# Reshaping a minibinder against an ACT domain-containing protein

The binder covered a patch of strands and loops on its target, an ACT domain-containing protein, where exposed phenylalanines lay among polar and charged side chains. Every structure here was computed, and every binding outcome was inferred from those structures without measurement.

Target sequence: MKCNIKQLTIFLENKAGELSVLTSVLSKNGISIKSILLADSTDFGLVRTIVDNPEKAKAVLEDEGFSVRFTDVFGVKIEDVVGSFDKAVSALSRAGINILYTYSFYEASTGIFIFSVDKDRFDDAIAALQAQNIEIVQAKHFYM

Starting 68-residue minibinder: SEMREILRQLLELLDLVEEGRIDEARRKAREAPVEALVRIIRELRRNDDDKEFRELERILEEVEREMQ

Predicted complex (target, then binder):
């Protein structure tokens, strides 16, 4: 069972219209955005996105001149009950796993939290969450 | 644009680090705008503290010091 999701990490110039060009390229190539996050900084913008065809997305964006990487992340299904996110964070903390960043979105009325951890701790993170009966999203869930 | 080229160079260096080609990354960094790359990798690490990013920052900072 494959749990690593290929997040696109896309570097933008800090100038007007960059995000619009990015989303337009994806749309014109029939690529569905499942989630998208823009983190601005002083010198550049950083876009984290999960799409339904990451290989094609990377190729078409690179053809347009964007700098694009894949980042392995994993998804946690969250029950709509108080404390569900805390349970996941606590399990990772007890296992000594540093969370680099996290974000959430809904897909088909399912709440999903995306986590990024150090690459060498990825399997340990999955095991720690599964030991607490926390459901991990299969990577194929997002793809066409 | 100049920023797009700098970002392209950053990704090229990251690819080399990920592949374990550290000496090549160092050589290419010496021919790149290393002060800008140091600033950019430091900003990147505030948002994403990946071990390849840490290694590249170390390489870039070393090259920056060598060139001063």
């Amino acid at each position: 069972m494959k749990c690593n999701i290929k997040q696109l990490t896309i570097f933008l110039e800090n100038k007007a219209g960059e995000l619009s060009v990015l989303t337009s390229v994806l749309s014109k190539n029939g690529i569905s955005i499942k989630s998208i996050l823009l983190a601005d900084s002083t010198d550049f913008g950083l876009v984290r996105t999960i799409v339904d065809n990451p290989e094609k997305a990377k190729a078409v964006l690179e053809d347009e001149g964007f700098s694009v990487r894949f980042t392995d992340v994993f998804g946690v299904k969250i029950e709509d009950v108080v404390g569900s996110f805390d349970k996941a964070v606590s399990a990772l903390s007890r296992a000594g796993i540093n969370i680099l960043y996290t974000y959430s979105f809904y897909e088909a009325s399912t709440g999903i939290f995306i986590f990024s951890v150090d690459k060498d701790r990825f399997d340990d993170a999955i095991a720690a969450l599964q030991a607490q009966n926390i459901e991990i999203v299969q990577a194929k869930h997002f793809y066409m | 644009s100049e920023m797009r080229e700098i970002l392209r160079q950053l990704l090229e260096l990251l690819d080399l680090v990920e592949e374990g080609r550290i000496d090549e990354a160092r050589r290419k960094a010496r021919e790149a705008p290393v002060e800008a790359l140091v600033r950019i990798i430091r900003e990147l690490r505030r948002n994403d503290d990946d071990k390849e990013f840490r290694e590249l920052e170390r390489i870039l900072e070393e090259v920056e010091r060598e060139m001063q």

Each round made substitutions in the working design, the best binder so far, and was judged against it.

## Round 1: Leu14→Val and Glu43→Val

Leu14, in helix 1, grazed target Arg69. Glu43, in helix 3, lay along the target's Ser41–Phe44 loop, hydrogen-bonding to Ser41 and the Asp43 backbone. The prediction was reduced binding. Val14 met Arg69, but Val43 touched only Phe44, so the lost hydrogen bonds were a plausible cause.

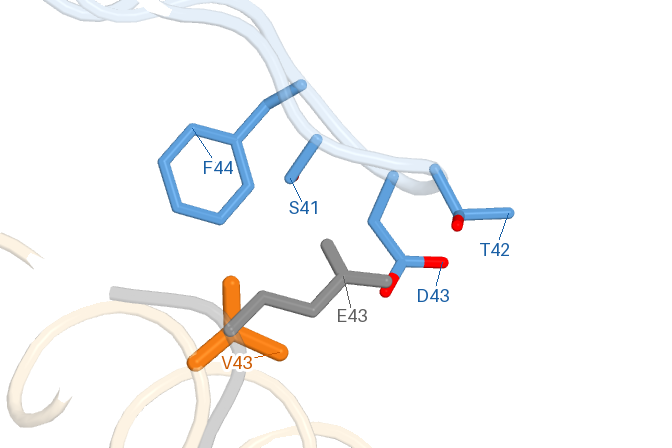
Glu43→Val beside target Ser41–Phe44, with the old side chain gray, the new one orange and target residues blue. These views use one predicted model apiece and draw its polar contacts as dashes; the description keeps to bonds found in a majority of the models.

## Round 2: Leu7→Glu and Leu14→Val

Leu7, in helix 1, rested against target Phe11 and Phe44, while Leu14 skimmed target Arg69. Once both substitutions were introduced, the predicted interaction weakened. The binder could not be placed reliably. Burying a charge against aromatic rings may have been costly.

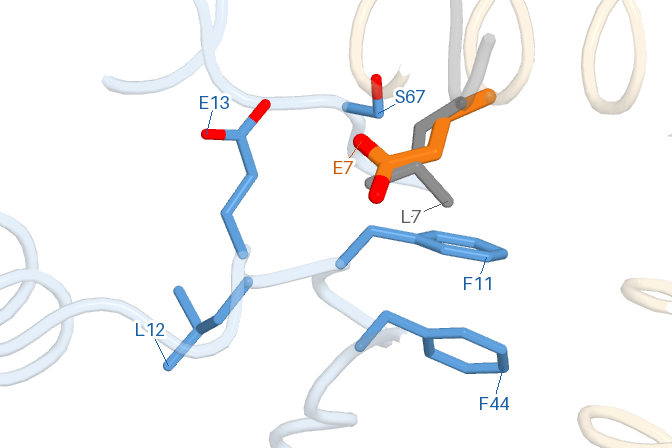
Leu7→Glu near target Phe11 and Phe44.

## Round 3: Arg4→Glu and Glu43→Asn

Arg4, in helix 1, formed salt bridges with target Glu13 and Glu18; Glu43 held the target's Ser41 loop. For this pair, binding was expected to fall. No dependable arrangement emerged, though charge repulsion at position 4 was a reasonable suspect.

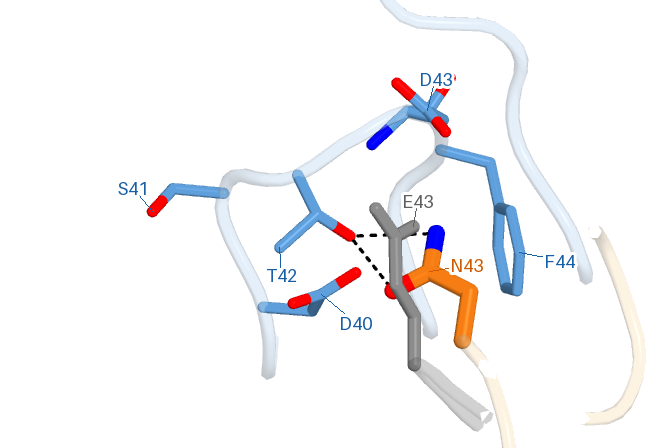
Glu43→Asn beside target Asp40–Phe44.

## Round 4: Leu11→Ile

Leu11, in helix 1, touched target Phe11, Ser67 and Val68. The model estimated that binding hardly changed, and leucine stayed. Isoleucine traded Val68 for target Arg69, apparently an even exchange.

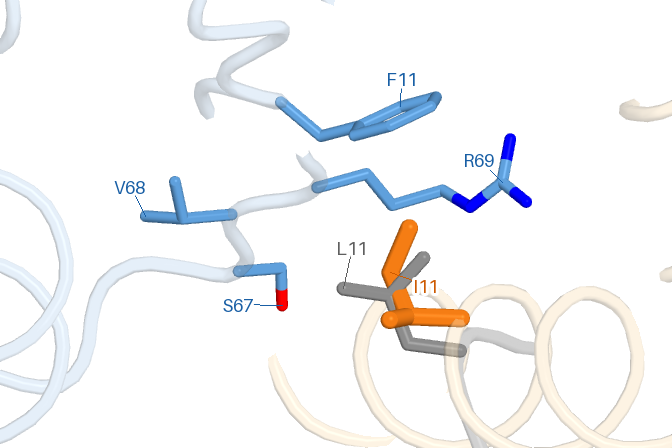
Leu11→Ile among target Phe11 and Ser67–Arg69.

## Round 5: Ile40→Leu

Ile40, in helix 3, leaned on target Phe44. The prediction was essentially no effect on binding, so isoleucine remained. Leucine kept Phe44 and added target Asp43, suggesting that either hydrophobic shape fitted.

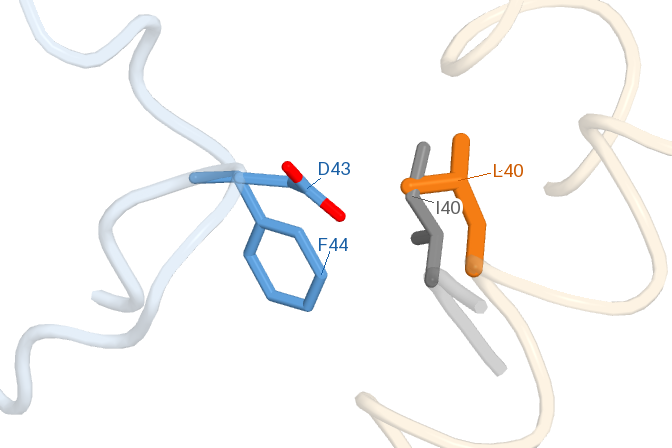
Ile40→Leu beside target Asp43 and Phe44.

## Round 6: Arg4→Trp

Besides pairing with target Glu13 and Glu18, Arg4 hydrogen-bonded to the target's Gly65 backbone. With tryptophan introduced, the modelled interaction weakened. The ring touched target Phe11, Leu12, Glu13 and Ser67, but that packing apparently could not replace arginine's polar bonds.

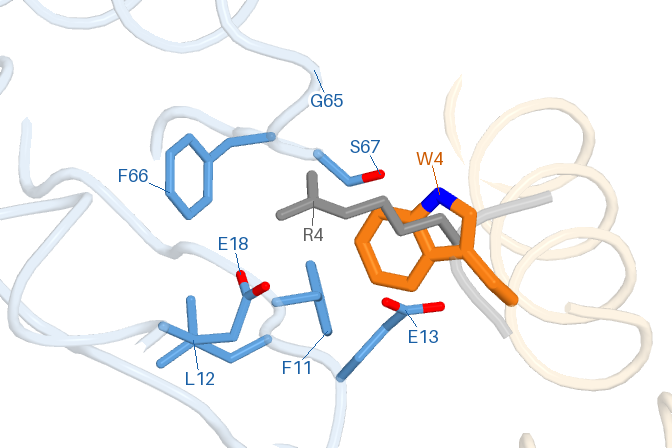
Arg4→Trp near target Phe11, Glu13, Glu18 and Gly65.

## Round 7: Asn47→Leu

Asn47, in helix 3, made only a backbone hydrogen bond with target Arg48. For leucine, binding was expected to rise sharply. Leu47 kept that bond and nestled against target Ala39, Phe44 and Leu46, probably burying a nonpolar patch that asparagine suited poorly. It entered the working design.

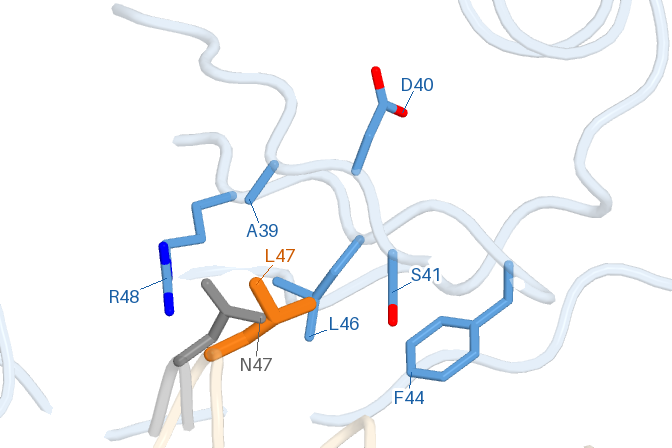
Asn47→Leu among target Ala39, Phe44, Leu46 and Arg48.

## Round 8: Asp48→Glu and Asp50→Ser

In the loop after helix 3, Asp48 touched target Tyr101, and Asp50 brushed target Leu100 and Asp118. The model estimated that the pair boosted binding, and both were kept. Glu48 now reached Leu100 too, while Ser50 stayed peripheral. Longer reach or less negative charge near Asp118 could have helped.

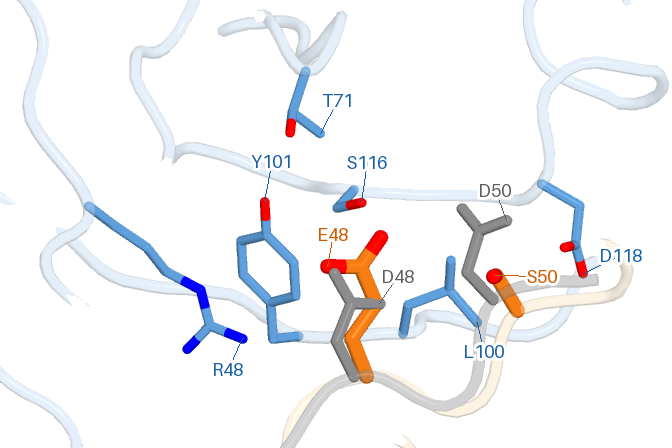
Asp48→Glu and Asp50→Ser near target Leu100, Tyr101 and Asp118.

## Round 9: Leu47→Trp and Glu52→Asn

Leu47 covered target Ala39, Phe44 and Leu46; Glu52, in helix 4, sat near target Asp118. The predicted result was reduced binding. Trp47 spread onto target Asp40 and Ser41 but lost the backbone bond to Arg48, and Asn52 had no stable partner. Tryptophan may have been too bulky.

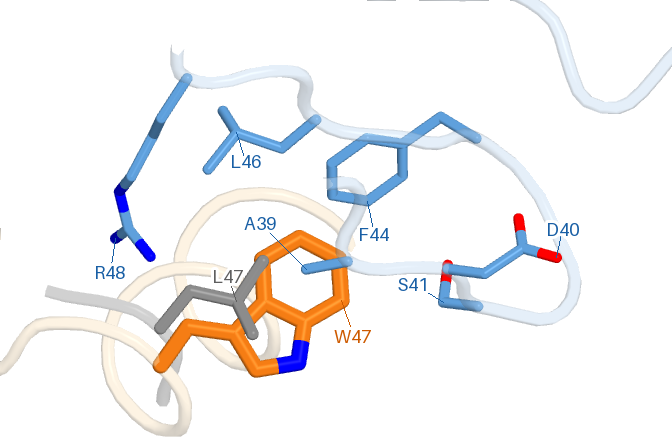
Leu47→Trp among target Ala39–Ser41, Phe44 and Leu46.

## Round 10: Leu11→Met and Asp15→Trp

Leu11 contacted target Phe11, Ser67 and Val68, whereas Asp15, a turn along, had no lasting contact. After both substitutions, the predicted interaction persisted much as before, and neither was kept. Met11 swapped Val68 for target Arg69, and Trp15 stayed unengaged.

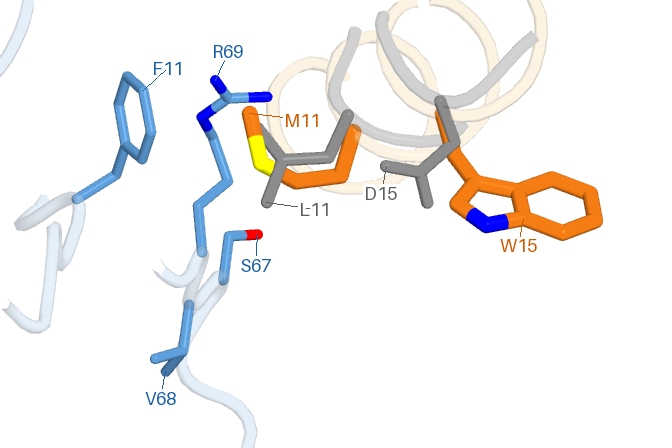
Leu11→Met and Asp15→Trp with target Phe11 and Ser67–Arg69.

## Round 11: Leu47→Val and Arg54→Met

Leu47 occupied its nonpolar patch; Arg54, in helix 4, by now lacked a regular partner. Binding was expected to hold, and the working design stood. Val47 touched target Ala39, Asp40 and Leu46 and preserved the Arg48 bond, while Met54 remained free. A smaller aliphatic residue seemed adequate.

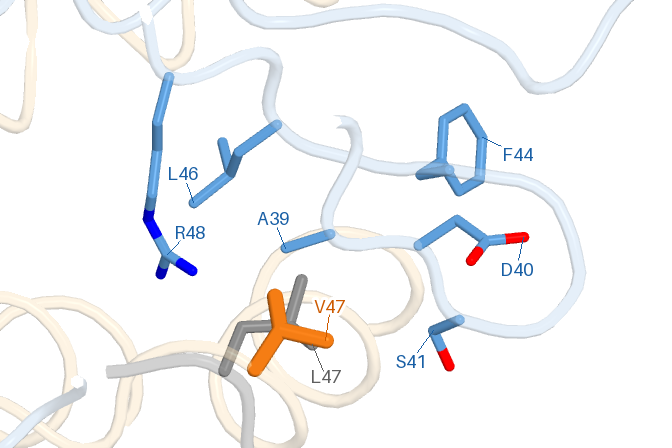
Leu47→Val near target Ala39, Asp40, Leu46 and Arg48.

## Round 12: Glu43→Met and Leu44→Arg

Glu43 hydrogen-bonded to the target's Ser41 loop, and Leu44 lay against target Phe11 and Phe44. The model estimated that the pair greatly diminished binding. Met43 retained only target Asp43, and Arg44 made no persistent contact. Losing polar and hydrophobic anchors together probably explained the drop.

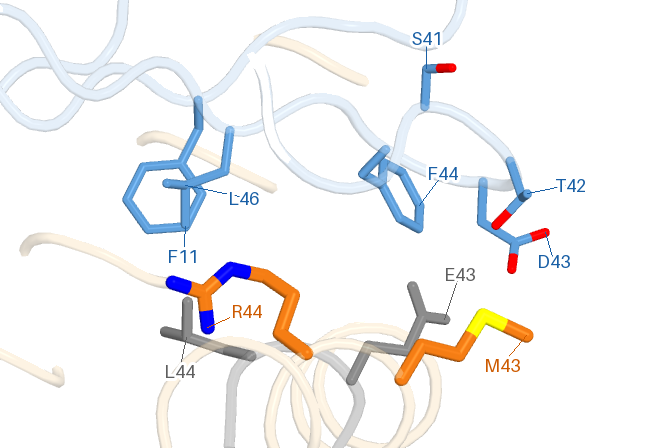
Glu43→Met and Leu44→Arg near target Phe11 and Ser41–Phe44.

## Round 13: Leu11→Val and Lys51→Asn

Leu11 touched target Phe11, Ser67 and Val68. Lys51, in helix 4, contacted target Asp118 and formed a salt bridge with Asp120. The prediction was enhanced binding, and both were carried forward.

Val11 exchanged Val68 for target Arg69; Asn51 kept Asp118 but lost the bridge. Binder Arg8, Leu10 and Leu44 gained contacts with target Ser67, Phe11 and Leu46, respectively. The interface may have settled more snugly, though neither substitution could be credited alone.

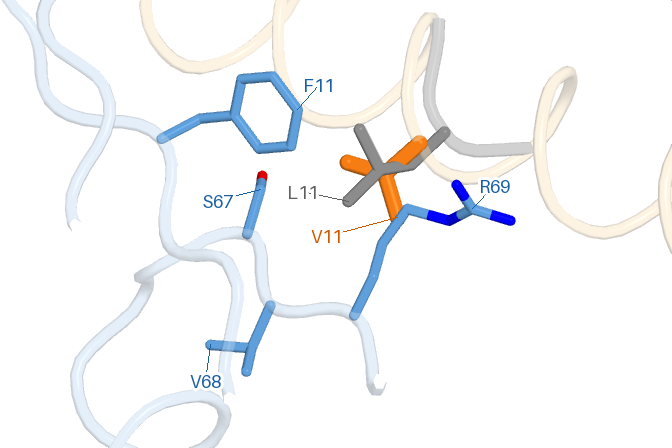
Leu11→Val among target Phe11 and Ser67–Arg69.

## Round 14: Arg4→Lys and Arg8→Lys

Arg4 engaged target Glu13, Glu18 and Gly65, and Arg8 had a backbone bond with target Ser67. With lysines introduced, the computed interaction stayed about level, and the arginines remained. Lys8 preserved its bond, while Lys4 touched Glu13 and still paired with Glu18, suggesting that positive charge sufficed.

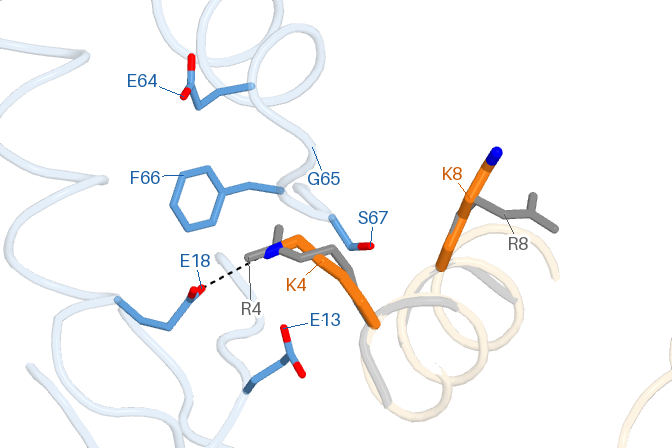
Arg4→Lys and Arg8→Lys near target Glu13, Glu18 and Ser67.

## Round 15: Arg8→Lys and Asn51→Asp

Arg8 and Asn51 made backbone hydrogen bonds with target Ser67 and Asp118, respectively. Binding was expected to hold, and neither substitution was adopted. Both bonds survived, perhaps explaining why Asp51 was tolerated beside the target's acidic Asp118 and Asp120.

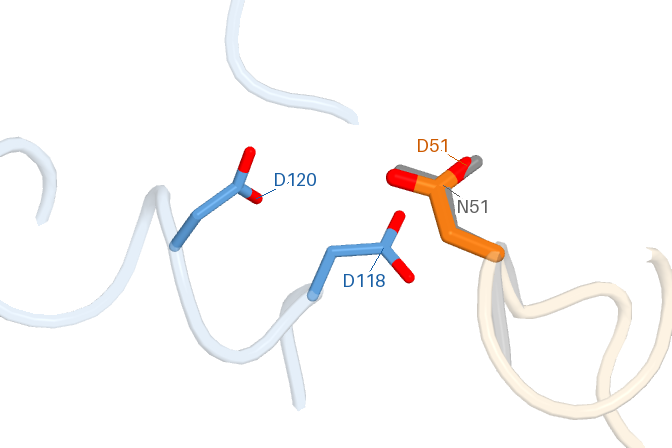
Asn51→Asp beside target Asp118 and Asp120.

## Round 16: Arg46→Glu

Arg46, in helix 3, made no sustained target contact. The model estimated little change in binding, so arginine stayed. Glu46 was equally detached, which probably made the charge reversal harmless.

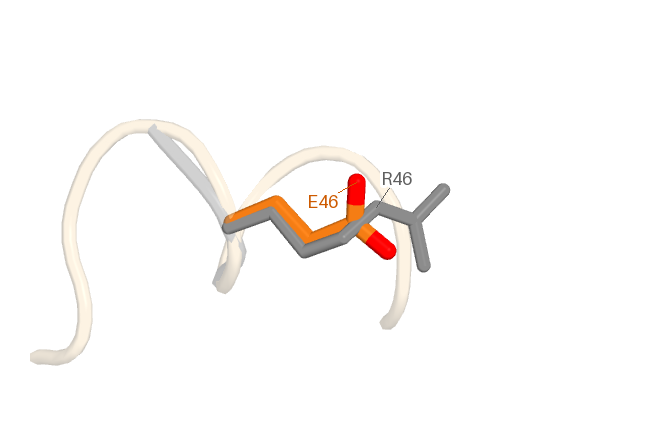
Arg46→Glu, with no target residue close enough to draw.

## Round 17: Met3→Asp and Glu52→Trp

Met3, in helix 1, rested on target Glu13, and Glu52 now formed a salt bridge with target Arg69. The prediction was reduced binding. Asp3 put negative charge beside Glu13, which lost its bridge to binder Arg4. Trp52 gave up Arg69 and only grazed target Lys119. Either disruption could have been responsible.

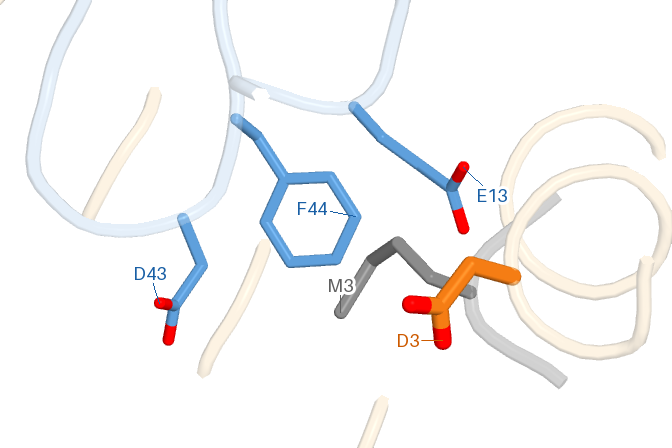
Met3→Asp near target Glu13, Asp43 and Phe44.

## Round 18: Ile40→Leu and Glu43→Pro

Both original residues touched target Asp43 and Phe44, and Glu43 also hydrogen-bonded to that loop. Once the pair was introduced, the predicted interaction weakened. Leu40 kept its contacts, but Pro43 scarcely reached the loop. Since Ile40→Leu alone had been neutral, the likelier cause was proline, which removed the hydrogen bonds and can distort helices.

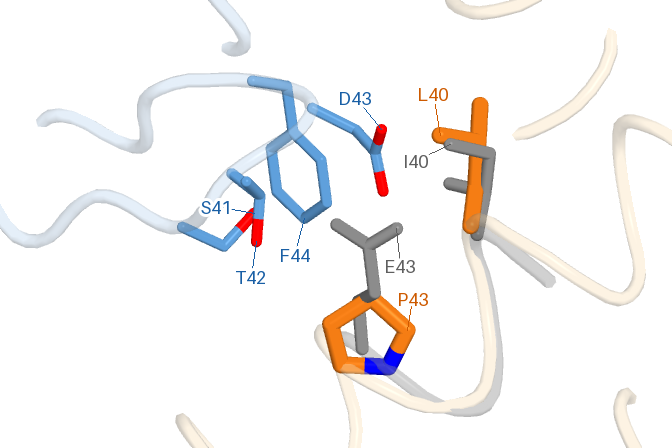
Glu43→Pro and Ile40→Leu beside target Ser41–Phe44.

## The resulting design

The best design came from round 13 and carried Leu11→Val, Asn47→Leu, Asp48→Glu, Asp50→Ser and Lys51→Asn. It was predicted to bind far better than the start, with a confidently modelled interface.

Final sequence: SEMREILRQLVELLDLVEEGRIDEARRKAREAPVEALVRIIRELRRLEDSNEFRELERILEEVEREMQ

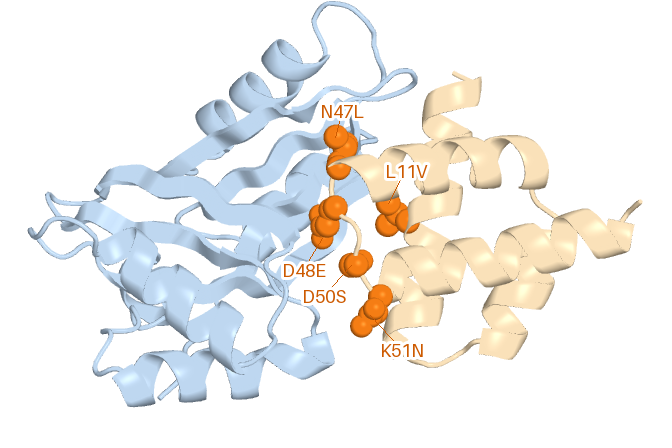
The final complex, with the target pale blue, the binder pale orange and side chains that differ from the start as orange spheres.

## What this target wants

The predictions favored aliphatic side chains at binder positions 7, 11, 40, 44 and 47, covering target Phe11, Ala39, Phe44 and Leu46. Leucine at 47 gave the clearest single gain. Around this core, they favored a positive residue at 4, facing target Glu13 and Glu18, and glutamate at 43 for hydrogen bonds to the target's Ser41 loop. Glu48 with Ser50, and Val11 with Asn51, helped as pairs.

The predictions disfavored tryptophan at 4. On the less certain evidence of paired substitutions, they also argued against charges at 7 or 44, acids at 3 or 4, tryptophan at 47, and replacing the binder's Glu43 or Glu52.